User: The target is a nonstructural protein from Microvirus sp., and the binder is an antibody Fv.
Target sequence: MKKLYAIIDTASTLIIGGVHVFAHDAAAIRFFGDLVGDPQTMMGRHPNDHNLLALASLDEETGELLTDGCPSVVVTGAALKASQQQAQEQAERSNG
Starting VH and VL: VH: DVHLQESGPGLVKPSQSLSLTCYVTGYSITSNALWTWIRQFPGNKLEWMGYISYKGIIRYNPSLKNRISITRDTSKNQFFLKLNSVTAEDTASYYCAAYIQNTSEPEVYWGQGTTLTVSS VL: QIVLTQSPAIMSASPGEKVTLTCSASSTDVELVVYWYQQKPGSSPKLWIYSTSILASGVPARFSGSGSGTSYSLTISSLEAEDGASYFCHQKENFRWTFGGGTKLEIK

Structure prediction before any mutation:
């Protein structure tokens, strides 16, 4: 079973870039988190305007796409950036 | 606010079926959520039983698939659990829950739970 | 199925201590997104941490979540009396949801 993901621009309501295939949500979150943490990307500069969506699951034996009716939000850029900032602040506090 | 309340018989004899109703208020069961059944055994272990989605797509725990049925009545804003051929090992507290996953933060609302005992 | 193991089943600690609760996954080849629930006696579980590390609304900042691979944890940096509860880890991969057996955290 694989899963299909996309990054949505919440201002335009359009998927940006391509559809991404990962085995599970954790891999997709790591991928999106690297973008959110990188100031050279649109996601890094505008995390509040980007969300990670899970679109469907792909049954690799049958080729069937499986959904519960519509895409779900896996994580928002805002929440993930806030979590990254909190972890950085705690690390700095521990070193200070 | 989403409110969920379980209702059922409290006591069921072995080999019979249990039937539970989840009464939902403050949110339509046709709105984006997974309408879920979870049980908690004596000793606190939690087991996901299954859900019916707001679009009517049903998913069951494979360990229960031969005994379980989840249905809904959208006109009454209710969803249901039926578990066939029960044994004493089905004695548990049964919860209905709404998993809302189209929001910026996941929201999970649980009912109060209802205890069901399987006894001769 | 993915089995989540929480050990020990019961843990005791005093206010002010740092506490770490662990959750181990049965597969070494699967990276999970882990959710944590807090449950107090007589109440239903409440979502506490989602997406492994993100605190649910209203959760005090002394809580944190982390992990990758097969090992995940919930940490309380400075325990408070109100933190006494059972904590369950949970995962939702491949339409088969499982819960850890829980750790009951008792306040001394």
């Amino acid at each position: 079973m694989k899963k299909l993901y996309a990054i949505i621009d919440t201002a335009s309501t359009l998927i940006i870039g391509g559809v991404h295939v990962f085995a599970h949500d954790a891999a997709a979150i790591r991928f999106f988190g690297d973008l959110v943490g990188d100031p050279q990307t649109m996601m890094g500069r505008h995390p509040n305007d980007h969300n990670l969506l899970a679109l469907a699951s792909l049954d690799e034996e049958t080729g069937e796409l499986l959904t519960d009716g519509c895409p779900s939000v896996v994580v928002t850029g805002a929440a993930l950036k806030a979590s990254q900032q909190q972890a950085q602040e705690q690390a700095e506090r521990s070193n200070g | 606010d989403v409110h969920l309340q379980e209702s059922g018989p409290g006591l069921v004899k072995p080999s019979q079926s249990l039937s539970l109703t989840c009464y939902v208020t403050g949110y339509s069961i046709t709105s984006n959520a997974l309408w879920t059944w979870i049980r908690q055994f004596p000793g606190n272990k939690l087991e996901w039983m299954g859900y019916i989605s707001y679009k009517g797509i049903i998913r069951y725990n494979p360990s229960l698939k031969n005994r379980i049925s989840i249905t809904r009545d959208t006109s009454k804003n209710q969803f249901f659990l039926k578990l066939n051929s029960v044994t004493a090992e089905d004695t548990a507290s049964y919860y209905c829950a709404a998993y809302i996953q189209n929001t910026s933060e996941p929201e999970v609302y649980w009912g109060q739970g209802t205890t069901l005992t399987v006894s001769s | 199925q993915i089995v989540l193991t929480q050990s020990p089943a019961i843990m005791s600690a005093s206010p002010g201590e740092k506490v770490t609760l662990t959750c181990s996954a049965s597969s070494t080849d699967v990276e999970l997104v882990v959710y944590w629930y807090q449950q107090k006696p007589g109440s239903s579980p409440k979502l506490w941490i989602y997406s492994t590390s993100i605190l649910a609304s209203g959760v005090p900042a002394r809580f944190s979540g982390s992990g990758s691979g097969t090992s995940y944890s919930l940490t309380i940096s400075s325990l408070e009396a109100e933190d006494g509860a059972s904590y369950f880890c949970h995962q939702k991969e491949n339409f088969r949801w499982t819960f850890g057996g829980g750790t009951k955290l008792e306040i001394k």
Residues are numbered sequentially along each chain. Both the structures and the binding verdicts here come from computation, with each verdict resting on a modelled interface score and none on a measurement. The first step makes one replacement in CDR-H2, VH Y51W. How does it fare?

Reply: The modelled interaction gets weaker, so the working design keeps Y51. That tyrosine hydrogen-bonds to the target's D68, a loop residue, and rests against it. The model finds no reliable placement for W51, so its contacts can't be compared. Tryptophan is also aromatic but lacks tyrosine's hydroxyl, and losing that polar group beside an acid may be the cost.

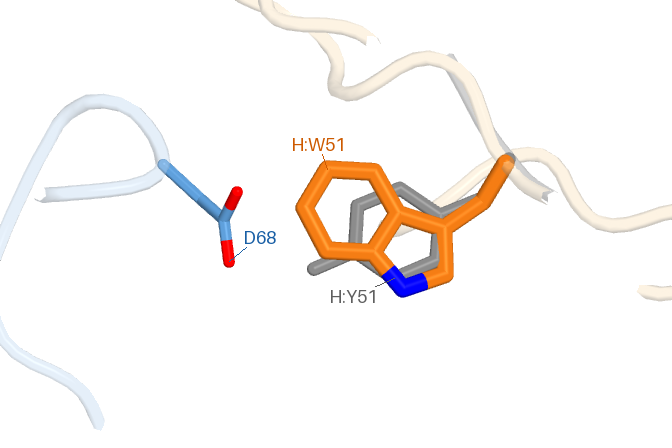
VH Y51W laid onto the earlier design's pose, with the old side chain in gray, the new one in orange and target residue D68 in blue. The close-ups each come from a single predicted structure, whose polar contacts are dashed; the text follows the consensus of the predictions, so the two can differ.

User: The next step changes two CDR-H2 neighbors together, VH S53R and VH Y54Q. What happens?

Reply: The pair is predicted to be damaging, and the working design stays as it was. In it, S53 hydrogen-bonds to the backbone of target D68 and Y54 to the backbone of target C70, each also packing against its partner. Neither new side chain gets a dependable placement. Arginine's charge should suit D68, so its much greater size may be the difficulty, but the pair can't be separated.

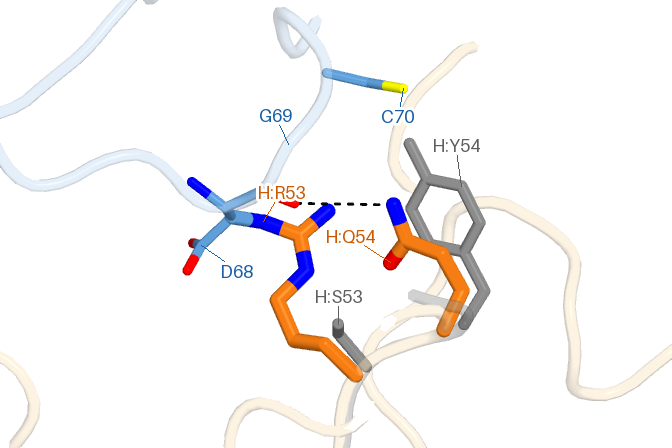
VH S53R and Y54Q, with target residues D68, G69 and C70.

User: Now four replacements at once: VH Y51L, Y54L and T103N, with VL E93D. Where does that lead?

Reply: To a weaker modelled interaction, so none is carried forward. Leucine at VH 51 and 54 gives up the hydroxyl and the aromatic ring of both tyrosines, which is a plausible loss next to D68 and the polar backbone at C70. T103, in CDR-H3, only grazes the target's V73. In CDR-L3, E93 sits near the target's D25, a like charge, and aspartate keeps that charge. The new side chains have no trustworthy positions, and the blame can't be divided.

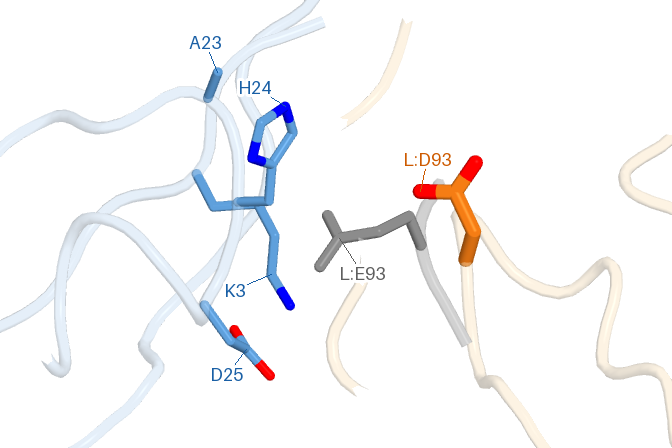
VL E93D, with target residues K3, A23, H24 and D25.

User: The following step is a single CDR-H1 replacement, VH L34P. Does the working design change?

Reply: No, because L34P is predicted to be harmful. L34 lies against target D68, giving the loop a nonpolar neighbor beside its charged residue. P34 can't be placed with confidence. Proline is smaller and more rigid than leucine, so it may fill the space less well.

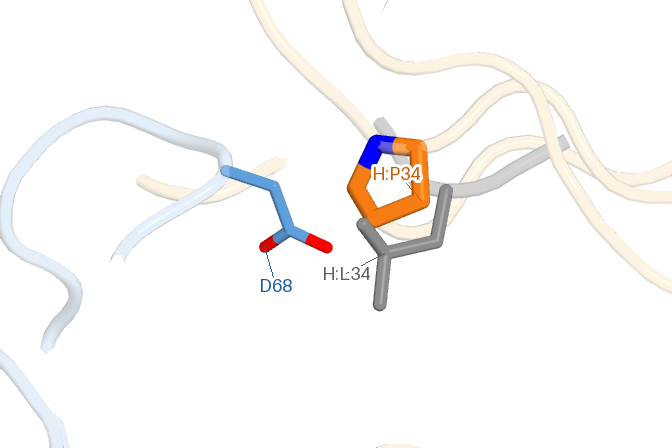
VH L34P, with target residue D68.

User: Attention moves to CDR-L1, where VL E31D and VL L32F are made together. What is the verdict?

Reply: The pair is predicted to be advantageous, and both enter the working design. E31 had a salt bridge to target R30, on a helix, and a hydrogen bond from its own backbone to H24. D31 keeps the salt bridge, while its backbone now bonds to that of A26. L32 merely brushed A26, whereas F32 packs against H24. An aromatic side chain meeting histidine's ring is a reasonable explanation, though the two edits aren't tested apart. Elsewhere VL V33, S53 and I54 lose contacts with I29, S83 and A79, so the gain isn't uniform.

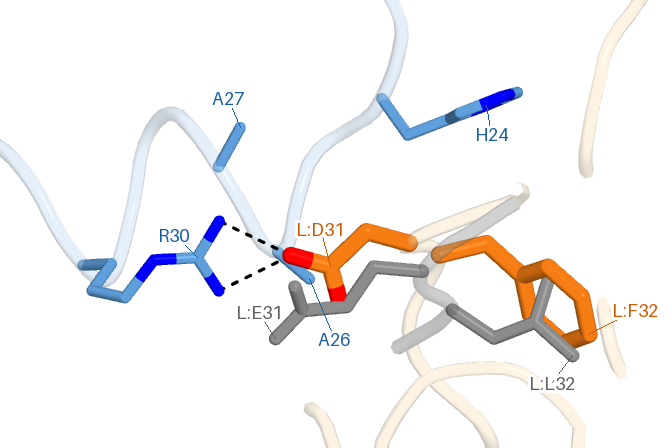
VL E31D and L32F, with target residues H24, A26, A27 and R30.

User: The next step returns to VH S53R and adds VL D31S, F32M and S51E. How does this set do?

Reply: The modelled interaction gets much weaker, and the working design is unchanged. D31 holds the salt bridge to target R30, and serine has no charge to replace it, which may be part of the loss. F32 packs on H24, and methionine isn't aromatic. S53 touches D68, while VL S51 lightly meets I29 and V74. None of the four new residues is placed reliably, so their shares remain unknown.

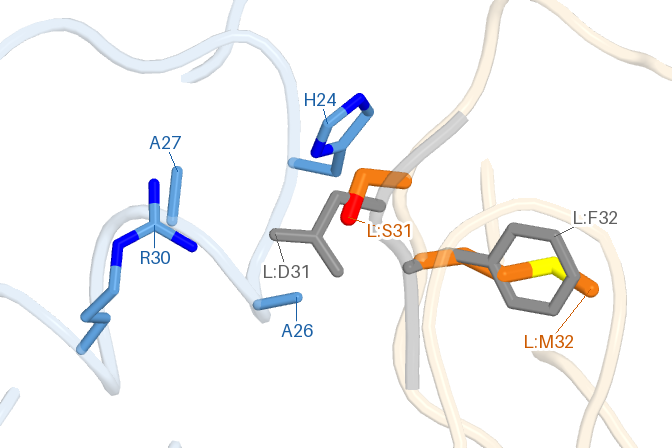
VL D31S and F32M, with target residues H24, A26, A27 and R30.

User: Two heavy-chain replacements follow: VH S53T in CDR-H2 and VH S104E in CDR-H3. Do they help?

Reply: Yes, together they are predicted to be helpful, and both are kept. T53 still packs on target D68 but loses the hydrogen bond S53 made to its backbone. S104 hardly met T76, on a strand, while E104 packs against it. Glutamate's longer side chain probably extends the reach there. K55 also gains a hydrogen bond to the backbone of G69, while Y54 loses its bond to the backbone of C70. Credit belongs to the pair.

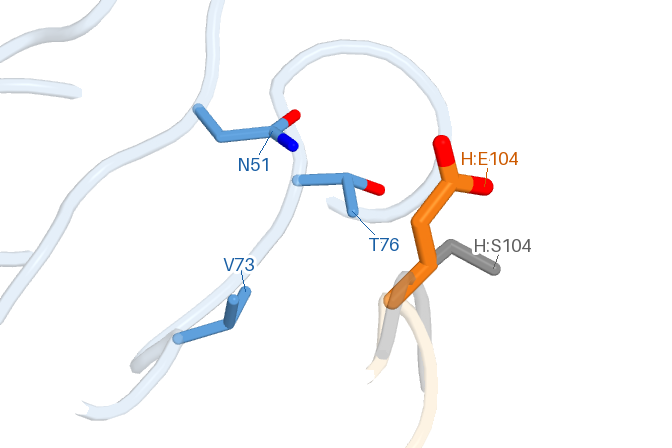
VH S104E, with target residues N51, V73 and T76.

User: The next step tries VH R59Y alone in CDR-H2. What does the model make of it?

Reply: It is predicted to be strongly damaging, so R59 stays. Both side chains hydrogen-bond to the backbone of target T67, but only arginine also forms a salt bridge with D68. Tyrosine carries no positive charge, and that is the likeliest reason for the drop. A new contact between Q101 and S72 doesn't make up for it.

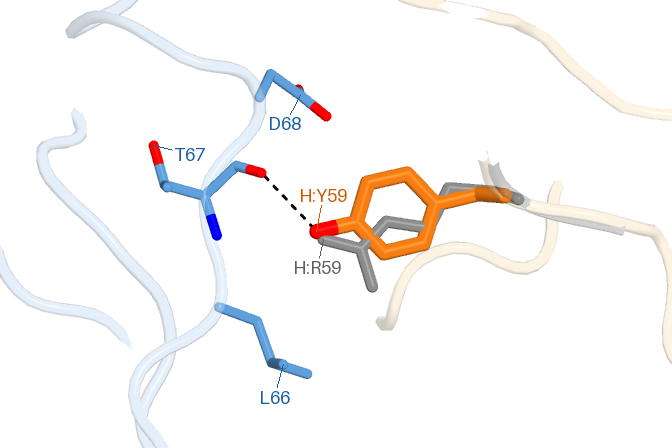
VH R59Y, with target residues L66, T67 and D68.

User: Now four heavy-chain replacements arrive together: VH Y54N in CDR-H2, with I100P, Q101L and T103S in CDR-H3. What is the result?

Reply: The modelled interaction gets stronger, and all four join the working design. The clearest new contact is at 101: L101 packs on target C70 and S72 while keeping the backbone-to-backbone bond with V73 that Q101 had. A nonpolar side chain may suit that patch better than glutamine. Y54 had bonded to the backbone of G69, yet N54 has no steady contact. Residue 100 touches nothing steadily before or after, and 103 still only skims V73. N32 now meets C70, and E104 bonds to N51. No single edit can claim the gain.

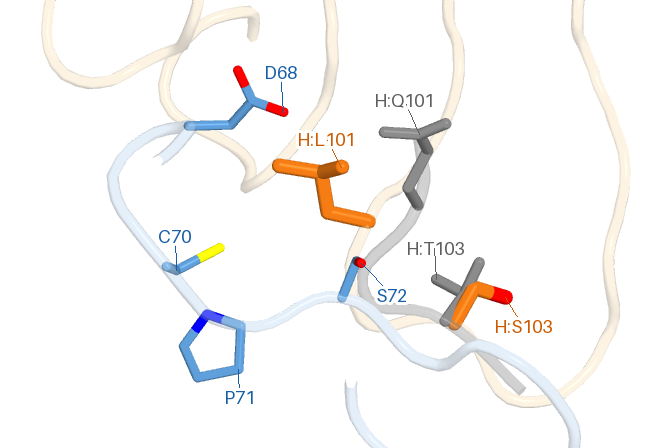
VH Q101L and T103S, with target residues D68, C70, P71 and S72.

User: The following step combines VH L34K and R59W with VL V30L and F95M. How is it judged?

Reply: As severely harmful, and the working design is retained. K34 does form a salt bridge with target D68, but W59 gives up R59's salt bridge to that same residue and its bond to T67. Uncharged tryptophan can't replace arginine's charge, which agrees with the R59Y result. In the light chain, L30 loses V30's packing on H24, and M95 loses F95's packing on S57 and L66, two strand residues. The individual costs aren't separable.

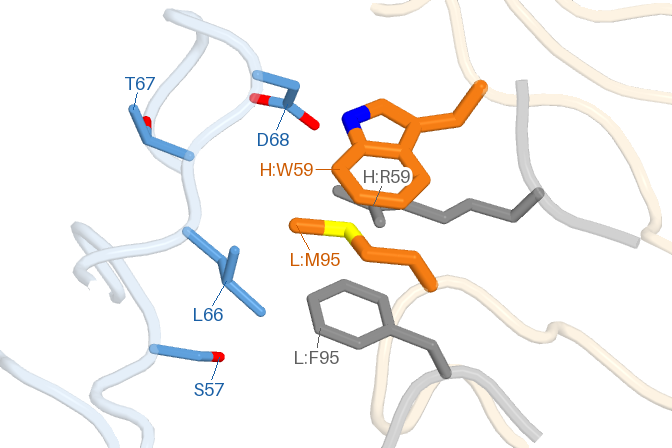
VL F95M and VH R59W, with target residues S57, L66, T67 and D68.

User: Next come two light-chain replacements, VL L55E in CDR-L2 and VL F95L in CDR-L3. Are they tolerated?

Reply: They are not; the modelled interaction gets weaker and neither is adopted. At 55, leucine and glutamate alike just graze target Q86. At 95, phenylalanine packs on S57 and L66, while leucine only lightly meets L66. The smaller, non-aromatic side chain may cover this nonpolar spot less fully, although L55E could contribute too.

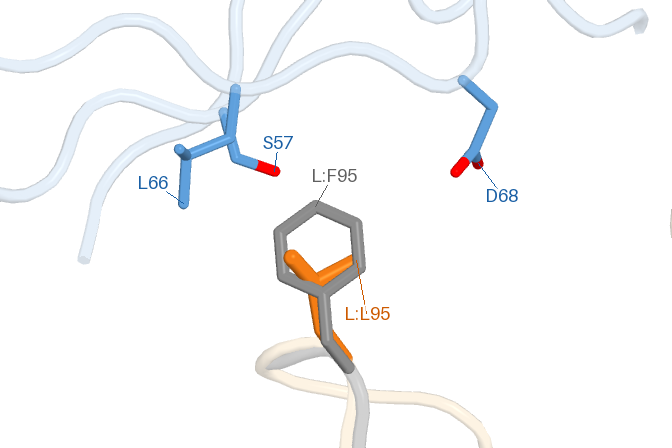
VL F95L, with target residues S57, L66 and D68.

User: One CDR-L2 replacement is next, VL S53F. What does it do?

Reply: It is predicted to be advantageous, and F53 enters the working design. S53 had only a slight contact with target S83, on a helix. F53 packs on I29, L80 and S83. Since this edit stands alone, the gain is its own, and the likely reason is a large nonpolar ring set against a largely nonpolar helical surface.

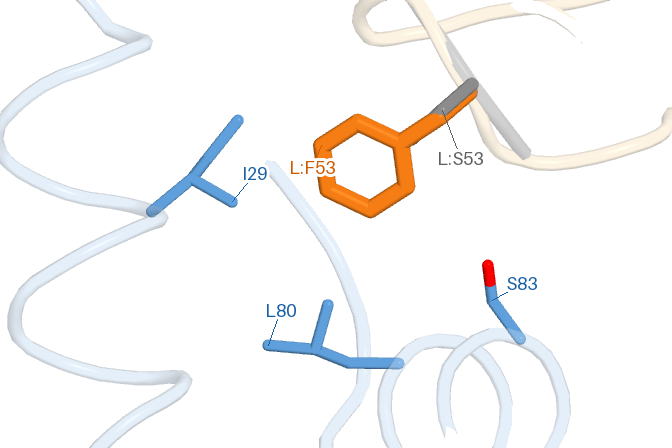
VL S53F, with target residues I29, L80 and S83.

User: Then VH T53A is paired with VL Y50P, a framework replacement. Does the pair hold up?

Reply: The pair is predicted to be harmful, so both originals remain. A53 still packs on target D68, as T53 does. Y50 lightly touches V74 and A79, and P50 has no steady contact. VL F53 also loses its packing on I29. Proline's lack of an aromatic side chain may matter, but the edits come as a pair.

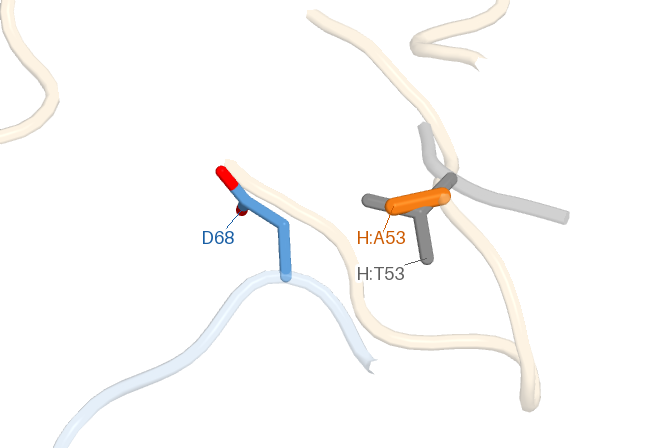
VH T53A, with target residue D68.

User: The next step is VH K55M in CDR-H2. Better or worse?

Reply: Neither: it is predicted to be harmless, and with no gain the working design keeps K55. Both side chains pack on target G69. Glycine has no charged side chain to pair with lysine, which may be why losing the charge matters little.

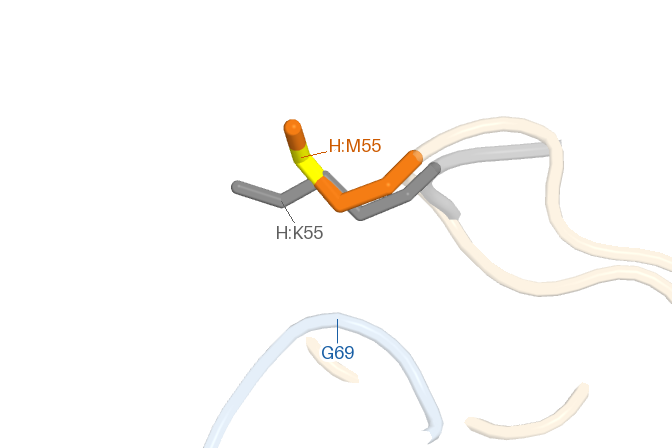
VH K55M, with target residue G69.

User: And VL I54S, in CDR-L2?

Reply: The modelled interaction gets far weaker, and I54 stays. Isoleucine packs on target V75, a strand residue, while serine only skims V75, A79 and S83. A new bond from VL S51 to the backbone of V74 doesn't rescue it. Serine is small and polar, probably a poor match for nonpolar V75.

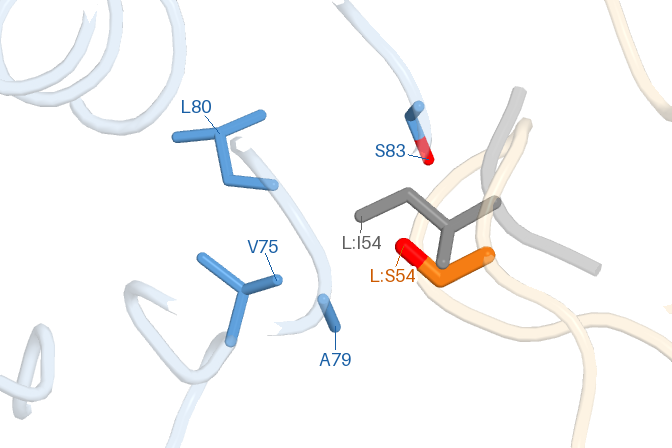
VL I54S, with target residues V75, A79, L80 and S83.

User: What about reversing a charge in CDR-L3 with VL E93R?

Reply: It is predicted to be tolerated, essentially level with the working design, which keeps E93. The glutamate hydrogen-bonds to target H24 and packs on it; R93 retains only the packing. That shared contact may be enough to hold the prediction steady.

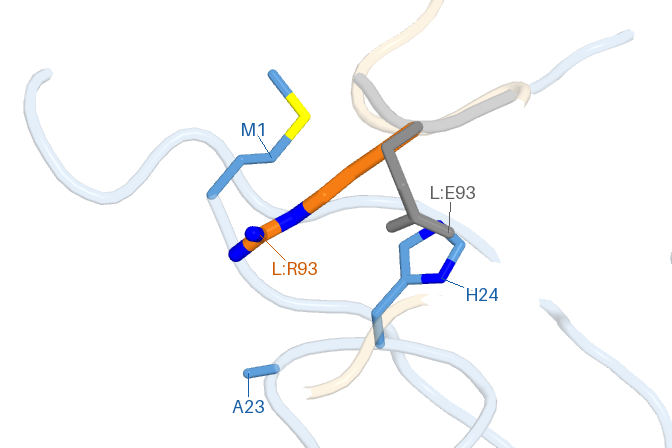
VL E93R, with target residues M1, A23 and H24.

User: The next step pairs VH N32R in CDR-H1 with VH Y51L in CDR-H2. What is the outcome?

Reply: The pair is predicted to be severely damaging and is not adopted. R32 gains hydrogen bonds to the backbone of target C70 and P71, but L51 has no steady contact where Y51 bonded to D68. L34, T53 and K55 also lose their packing. Leucine's lack of a polar group at 51 is a likely contributor, though N32R may share the blame.

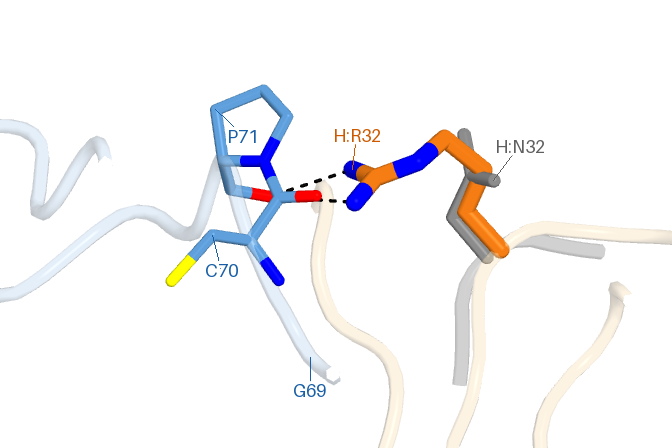
VH N32R, with target residues G69, C70 and P71.

User: Which design stands at the end, and what does this target seem to want?

Reply: The best is the design reached with VL S53F, predicted to bind far more strongly than the start.
Final VH and VL: VH: DVHLQESGPGLVKPSQSLSLTCYVTGYSITSNALWTWIRQFPGNKLEWMGYITNKGIIRYNPSLKNRISITRDTSKNQFFLKLNSVTAEDTASYYCAAYPLNSEEPEVYWGQGTTLTVSS VL: QIVLTQSPAIMSASPGEKVTLTCSASSTDVDFVVYWYQQKPGSSPKLWIYSTFILASGVPARFSGSGSGTSYSLTISSLEAEDGASYFCHQKENFRWTFGGGTKLEIK

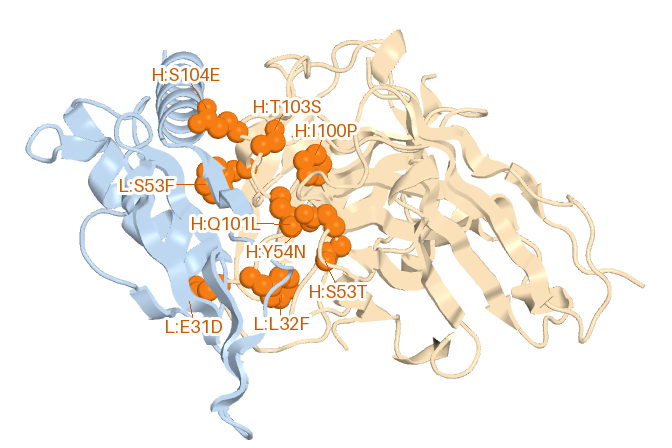
The whole final complex, with the target in pale blue, the binder in pale orange and the side chains that differ from the start as orange spheres.

The predictions favor a heavy chain built around the target's D68. R59 should keep its positive charge, as tyrosine alone is costly there. Y51 should keep its hydroxyl: tryptophan alone weakens the prediction, and leucine appears only in losing sets. L34 does better than proline, while lysine fails only in company. At VH 53, small threonine sits in the best design, and arginine is in two losing sets. In CDR-H3, L101 and E104 add contacts with C70, S72, T76 and N51, though each came with other edits.

For the light chain, the predictions favor nonpolar bulk: F53 against I29 and L80, I54 against V75, and probably F95 against S57 and L66. An acid at 31 pairs with R30, and F32 suits H24, with the doubt that they were changed together. VH 55 and VL 93 look more forgiving. The things to avoid are uncharged side chains at VH 59, loss of the hydroxyl at VH 51, and a small polar residue at VL 54.